# Fitting a nanobody to a helical site on a beta-lactamase

A surface that mixes oily side chains with acids and bases poses a chemical problem: a binder must cover the nonpolar patches without leaving buried charges unpaired. Our target, a beta-lactamase from Campylobacteraceae, offers such a site, built mostly from helices.

Target sequence: MKKITKILVFSIPIFFLGCTAQNQGVKPSATTQSGKQDSQIVQKATTNLAQICDGLSIADCAYKGDKFYNQGDFRSAIYAYDTNCARQDVNSCLKMAKMFEKGEGVSVSKAAALDIYERACYSGNTPSCKDMQRLQK

Starting nanobody: EVQLVESGGGLVQPGGSLRLSCVGSGRILSLYYTGWYRQAPGQEPEFLARISVVEITDYADSVKGRFTISRDLAKSTVYLQMDYLKPEDTAVYYCNARRLFSTDSAWGQGTQVTVSS

Computed backbone of the complex, before any changes:
């Protein structure tokens, strides 16, 4: 407790902006030094997936994630959902759980999906209870 | 509630390497957002690296390319590999973890890293 200063700058506001909010001072500025590599690395830096939802509301970030998901861009989709999940948006957490089941943007992990469904179910999300039961077989 | 214990700090010469470990006890880390921060005396705390529950990593510009975060869920451990260390990397290094669906973070006690000749 006392070693955790309860300094607001580290606690809830930072986590509500997600881990990407801790990177607020990170701007897409250092592309010159990474320019030694081929354009594929530069394309990734230009996309800057860690900032995919910078400044977006939960609703706008979810819409952006769904758009990427429907386009088959699972890396971008899961970055958006992860950002929202870190901000306590249960629906985005559940979308990540389904992506863990299918290995979309991440390696397949039934255990991670099950853990997400269990916690959502115990928090009152009734549809998650069906997904939890389905994975427990 | 997870309890975190850092280790692996010490004195190292400029250009050297260290690997920090953060062991989480009592809980499986698979549903934790975990990361590393540092604080030098008289300075504001600085974010260094994060690994999300989906194992997506993110780094501060000041350490990108030199530091690598990883985790081993079987050992309940988060790692920070630090290469090409500089005197300005001297600080107390903290790991933290926040469980999915929680607003509270757990913090380790910190481990000192000193980079000097």
């Amino acid at each position: 407790m006392k070693k955790i200063t309860k300094i607001l700058v580290f606690s809830i506001p930072i986590f509500f902006l997600g881990c990407t909010a801790q990177n607020q001072g990170v701007k897409p500025s250092a592309t010159t030094q990474s320019g030694k590599q081929d354009s594929q690395i530069v394309q990734k830096a230009t996309t800057n997936l860690a900032q995919i939802c910078d400044g977006l509301s939960i609703a706008d970030c979810a819409y952006k994630g769904d758009k990427f998901y429907n386009q088959g861009d699972f890396r971008s989709a899961i970055y958006a959902y992860d950002t929202n999940c870190a901000r306590q948006d249960v629906n985005s957490c559940l979308k990540m759980a389904k992506m863990f089941e299918k290995g979309e943007g991440v390696s397949v992990s039934k255990a991670a999906a099950l853990d997400i469904y269990e916690r959502a179910c115990y928090s009152g999300n009734t549809p998650s209870c069906k997904d939890m039961q389905r994975l427990q077989k | 509630e997870v309890q975190l214990v850092e280790s692996g700090g010490g004195l190292v010469q400029p250009g050297g390497s260290l690997r920090l470990s953060c062991v989480g006890s009592g809980r499986i880390l698979s549903l934790y957002y975990t990361g590393w921060y540092r604080q030098a005396p008289g300075q504001e705390p600085e974010f260094l690296a994060r690994i999300s529950v989906v194992e997506i990593t993110d780094y501060a510009d000041s350490v990108k390319g030199r530091f690598t975060i990883s985790r081993d869920l079987a050992k309940s451990t988060v790692y920070l590999q630090m290469d090409y260390l500089k005197p300005e990397d001297t600080a107390v290094y903290y790991c933290n973890a926040r469980r999915l669906f929680s607003t509270d973070s757990a913090w380790g006690q910190g481990t000192q890293v000193t980079v000097s000749s």

All structures and binding effects here are computed, with nothing measured in a laboratory. Numbering runs sequentially along each chain, without an antibody scheme. Every mutation is made in the nanobody, starting from the incumbent, the best design so far.

## 1. Tyrosine 33 to isoleucine, arginine 99 to serine

Tyr33 hydrogen-bonds to target Asp82 and the Ala86 backbone, while Arg99 lies against the target's like-charged Arg119. What happens when both are replaced?

Predicted affinity decreases, so the starting design stays. No reliable complex emerges; losing tyrosine's hydrogen bonds may matter, but neither mutation can be singled out.

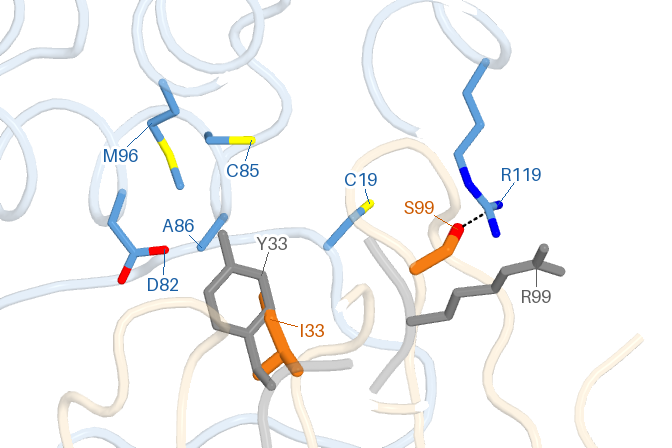
Tyrosine 33 to isoleucine and arginine 99 to serine, with old side chains gray, new ones orange, and target residues including Asp82, Ala86 and Arg119 blue. Only one of the repeated predictions is pictured each time, with dashes for its possible hydrogen bonds; the text goes by what most predictions agree on, which may be fewer bonds.

## 2. Valine 53 to isoleucine, arginine 99 to tryptophan

Val53 grazes target Asp82, Met96 and Phe100, and Arg99 adjoins target Arg119. How do bulkier, hydrophobic replacements fare?

Predicted affinity is about level, and neither is kept. Ile53 settles against target Met96, and Trp99 maintains the Arg119 contact. Any individual effects are either small or offsetting.

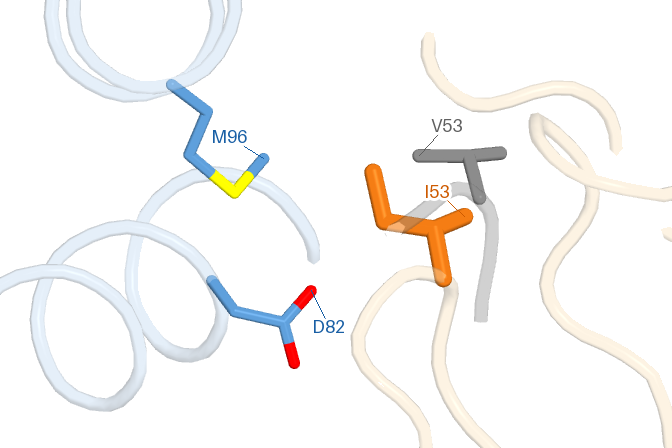
Valine 53 to isoleucine, beside target Asp82 and Met96.

## 3. Serine 105 to arginine

Ser105, in the binding loop CDR3, has no lasting target contact. What does a long, positive side chain do here?

The mutant is predicted to bind about as well, and the incumbent stays. Binder Asp58 now meets target Ala50, but Arg105 finds no stable partner, which probably explains the indifference.

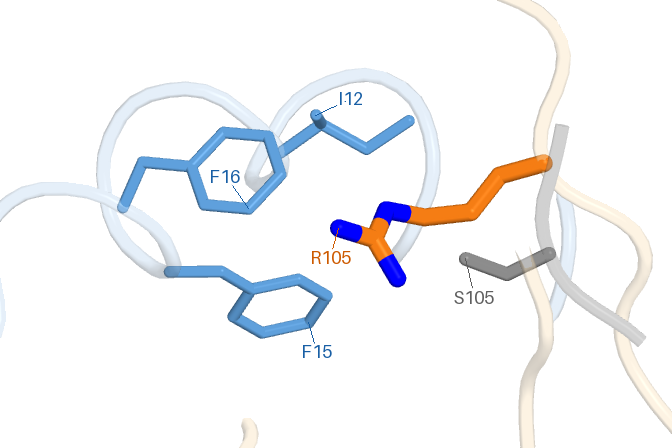
Serine 105 to arginine, with target Ile12, Phe15 and Phe16.

## 4. Serine 52 to glycine, arginine 98 to leucine

Ser52 in CDR2 hydrogen-bonds to target Asp82, and Arg98 in CDR3 to the target's Ala86 backbone. What follows from replacing both polar side chains?

The pair is expected to hurt and is dropped. The mutant cannot be placed with confidence, and either lost bond could be responsible.

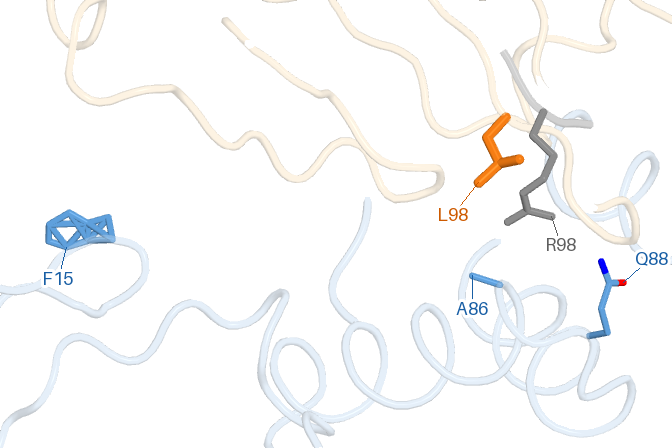
Arginine 98 to leucine, with target Phe15, Ala86 and Gln88.

## 5. Isoleucine 56 to glycine, arginine 98 to leucine

Ile56 rests on target Tyr79, while Arg98 bonds to target Ala86. How does this pairing compare?

Predicted affinity hardly moves, leaving the incumbent in place. Gly56 only brushes Tyr79, and Leu98 has no persistent contact. Arg98 thus looks dispensable, casting suspicion on the previous mutant's loss of Ser52.

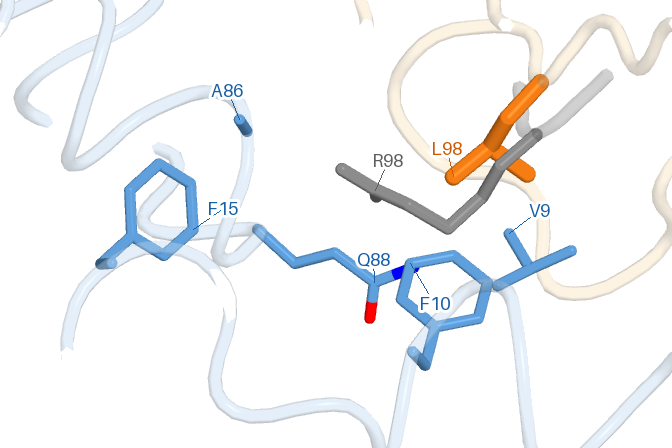
Arginine 98 to leucine, with target Val9, Phe10, Phe15, Ala86 and Gln88.

## 6. Leucine 100 to proline

Leu100 in CDR3 sits against target Cys85 and Ile116. What if a backbone-constraining ring takes its place?

Predicted affinity increases, making this mutant the incumbent. Pro100 touches the target only lightly, but the nanobody shifts: its Arg99 forms a salt bridge with target Asp115, while its Leu31 and Val53 meet target Ala112 and Met96, respectively. Proline plausibly works by shaping the loop so that other residues fit better.

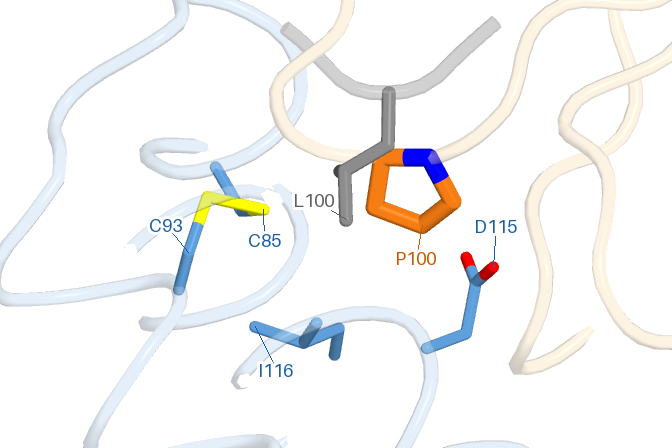
Leucine 100 to proline, near target Cys85, Asp115 and Ile116.

## 7. Serine 105 to asparagine

Ser105 still lacks a regular partner. Does an amide make a difference?

Predicted binding stays much the same, so serine remains. Asn105 reaches target Val9, but that contact apparently adds little.

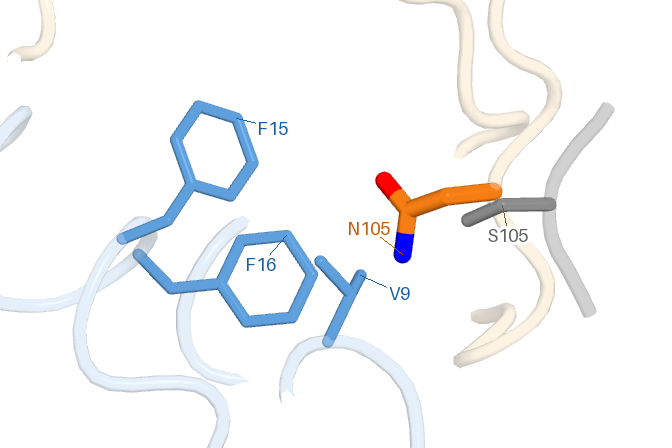
Serine 105 to asparagine, with target Val9, Phe15 and Phe16.

## 8. Serine 52 to proline, arginine 99 to glutamine

Ser52 bonds to target Asp82, and Arg99 now pairs with target Asp115 beside Arg119. How do proline and a neutral amide serve instead?

Predicted affinity is far lower, and the mutant is discarded. With no dependable structure, the cause is uncertain. Proline removes a hydroxyl and may distort CDR2, while glutamine cannot form a salt bridge.

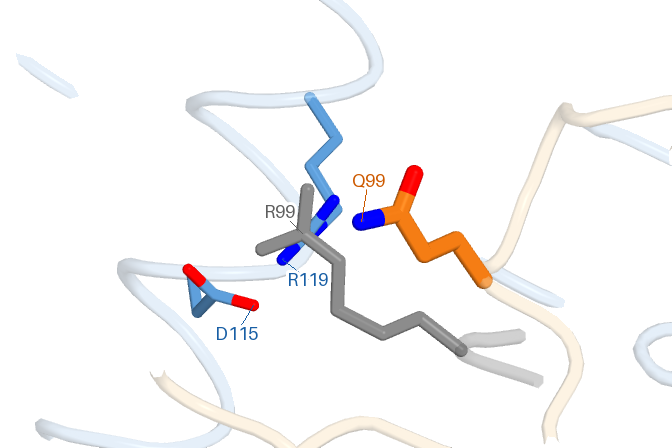
Arginine 99 to glutamine, with target Asp115 and Arg119.

## 9. Phenylalanine 101 to leucine

Phe101 in CDR3 nestles among target Val90, Cys93, Arg119 and Ala120. What comes of a smaller hydrophobic side chain?

This mutant is predicted to bind far better and becomes the incumbent. Leu101 keeps the same neighbors, while binder Tyr33 switches its backbone partner from target Asp82 to Ala86. Leucine may fit this patch more comfortably than a rigid ring, though the contacts alone do not explain so large a gain.

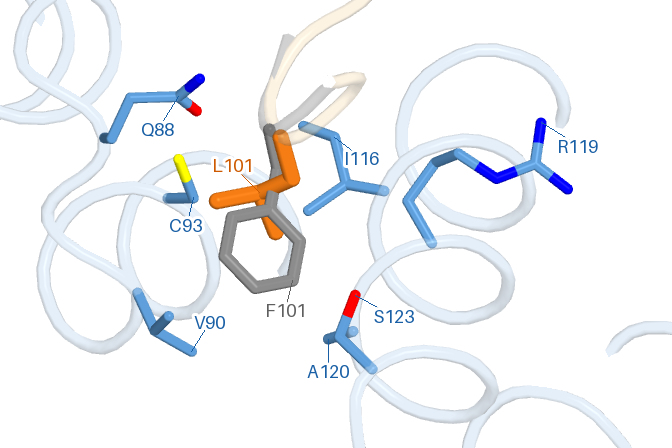
Phenylalanine 101 to leucine, among target Val90, Cys93, Arg119 and Ala120.

## 10. Leucine 101 to tyrosine

Leu101 now occupies that largely nonpolar patch. How does a ring bearing a hydroxyl compare?

Predicted affinity decreases, so leucine stays. Tyr101 adds contact with target Gln88 and a backbone hydrogen bond to target Arg119, but binder Tyr33 loses its bond to Ala86. Both aromatic residues trail leucine, suggesting that shape matters more here than extra contacts.

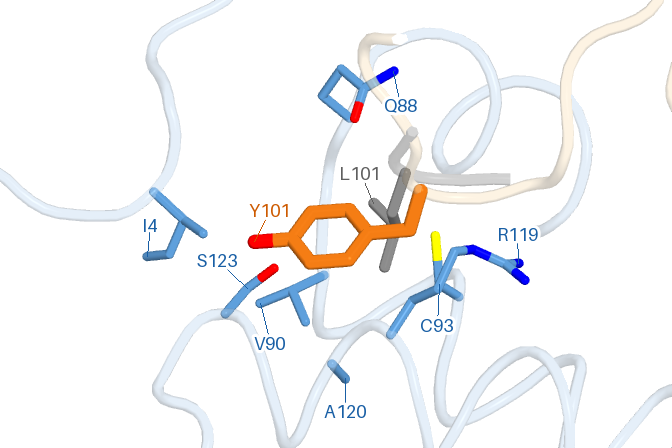
Leucine 101 to tyrosine, with the old binder laid onto the new pose, near target Gln88, Val90 and Arg119.

## 11. Aspartate 58 to threonine

Asp58 in CDR2, originally hydrogen-bonded to target Asn23, now just skims target Ala21. Does its charge matter?

The mutation is expected neither to help nor to hurt, and is set aside. Thr58 makes no sustained contact, consistent with a peripheral position.

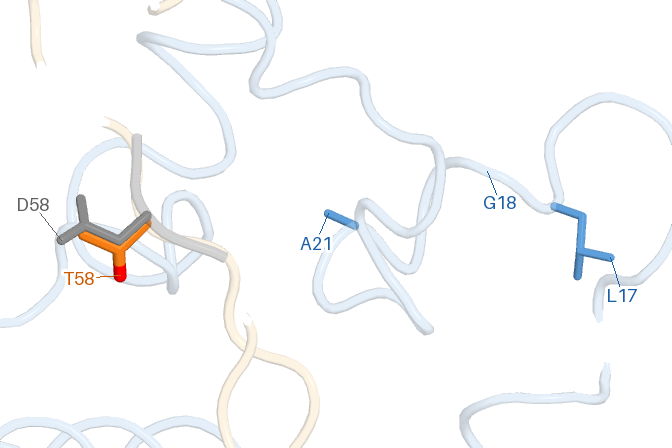
Aspartate 58 to threonine, with target Leu17, Gly18 and Ala21.

## 12. Isoleucine 56 to glycine

Ile56 now leans on target Ala50, Tyr79 and Asp82. What happens when only this side chain is removed?

Predicted affinity is essentially unchanged, and the incumbent holds. Gly56 retains faint contact with Tyr79, and binder Tyr33 loses its Ala86 bond. Neither that bond nor isoleucine's packing seems decisive.

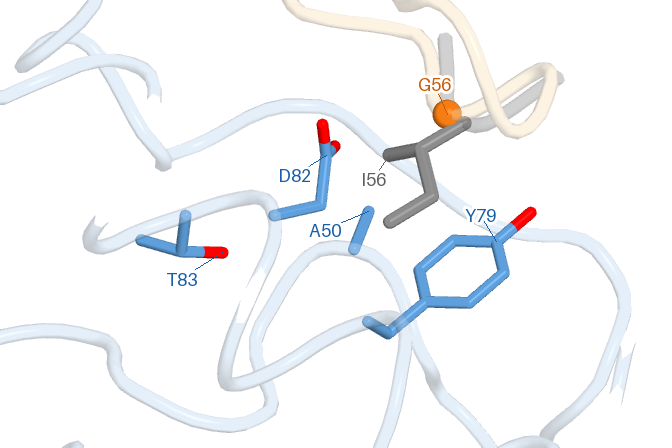
Isoleucine 56 to glycine, near target Ala50, Tyr79, Asp82 and Thr83.

## 13. Arginine 99 to asparagine

Arg99 is attracted to target Asp115 but lies close to positive Arg119. Which way does a short, neutral residue tip the balance?

Predicted affinity decreases sharply, so arginine stays. Asn99 still touches Arg119, but the salt bridge disappears. Despite new contacts elsewhere, binder Val54 and Pro100 lose their packing against target Val106 and Ile116. The bridge probably outweighs the repulsion; tryptophan was tolerated earlier, but in a design with no such bridge to lose.

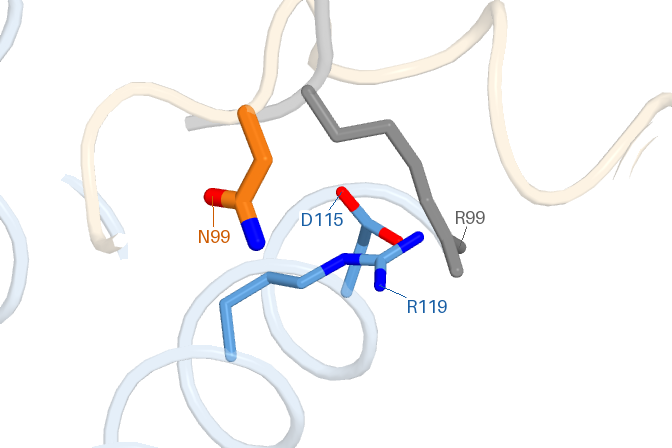
Arginine 99 to asparagine, beside target Asp115 and Arg119.

## 14. Aspartate 58 to isoleucine

Asp58 still scarcely reaches target Ala21. What does a fully nonpolar replacement do?

Predicted binding is similar, and the mutation is not adopted. Like threonine, Ile58 finds no steady partner, so side-chain chemistry seems to count for little here.

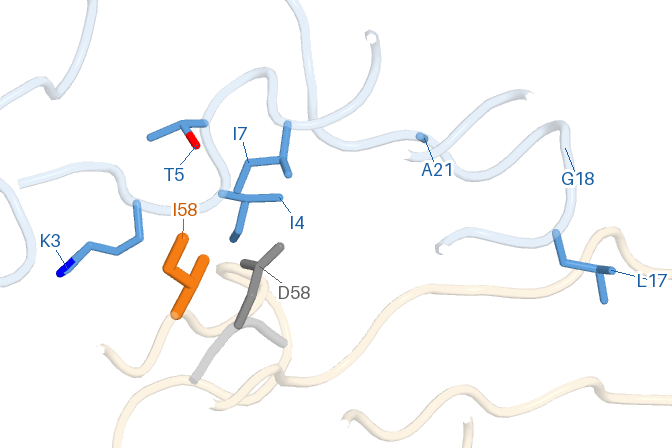
Aspartate 58 to isoleucine, with target residues including Leu17, Gly18 and Ala21.

## 15. Isoleucine 56 to asparagine, aspartate 58 to threonine

Ile56 contacts target Ala50, Tyr79 and Asp82, while Asp58 hovers by target Ala21. What if both become neutral and polar?

Predicted affinity is higher, and both mutations are kept. Asn56 stays against Tyr79 and hydrogen-bonds to target Asp82 and Thr83; Thr58 merely grazes target Gly18 and Gln22. Binder Tyr33 also meets target Cys85. Since threonine alone made no appreciable difference, asparagine likely drives the gain by satisfying polar groups that isoleucine cannot.

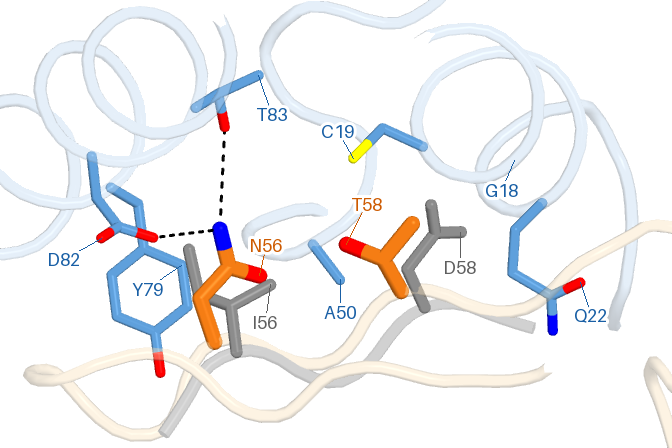
Isoleucine 56 to asparagine and aspartate 58 to threonine, with target Gly18, Gln22, Tyr79, Asp82 and Thr83.

## What this target wants

The best design combines leucine 100 to proline, phenylalanine 101 to leucine, isoleucine 56 to asparagine and aspartate 58 to threonine. It is predicted to bind far better than the start, through a confidently modelled interface.

Final sequence: EVQLVESGGGLVQPGGSLRLSCVGSGRILSLYYTGWYRQAPGQEPEFLARISVVENTTYADSVKGRFTISRDLAKSTVYLQMDYLKPEDTAVYYCNARRPLSTDSAWGQGTQVTVSS

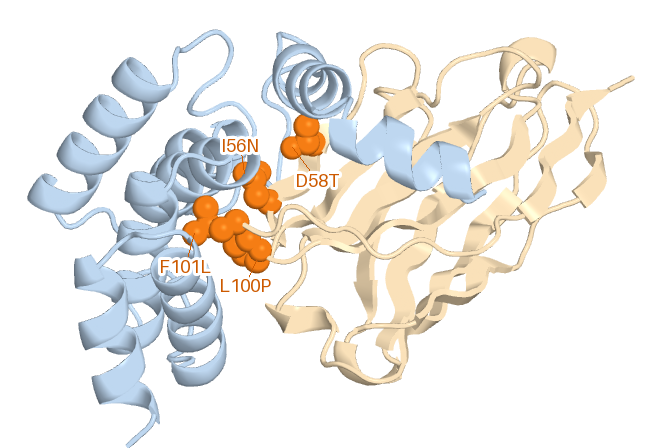
The final complex, with the target pale blue, the binder pale orange and side chains that differ from the start as orange spheres.

The predictions favor hydrogen-bond donors around target Asp82, supplied by binder Tyr33, Ser52 and Asn56, and a long, positive side chain at binder position 99 to reach target Asp115. They favor proline at binder position 100, followed by leucine against target Val90, Cys93 and Ala120. Binder Val53 and Val54 cover the nonpolar surface around target Phe100.

Binder positions 58 and 105 appear permissive. The changes to avoid, by these predictions, are phenylalanine or tyrosine at 101, a short neutral residue at 99 and, less certainly because they were only changed in pairs, the loss of Tyr33 or Ser52.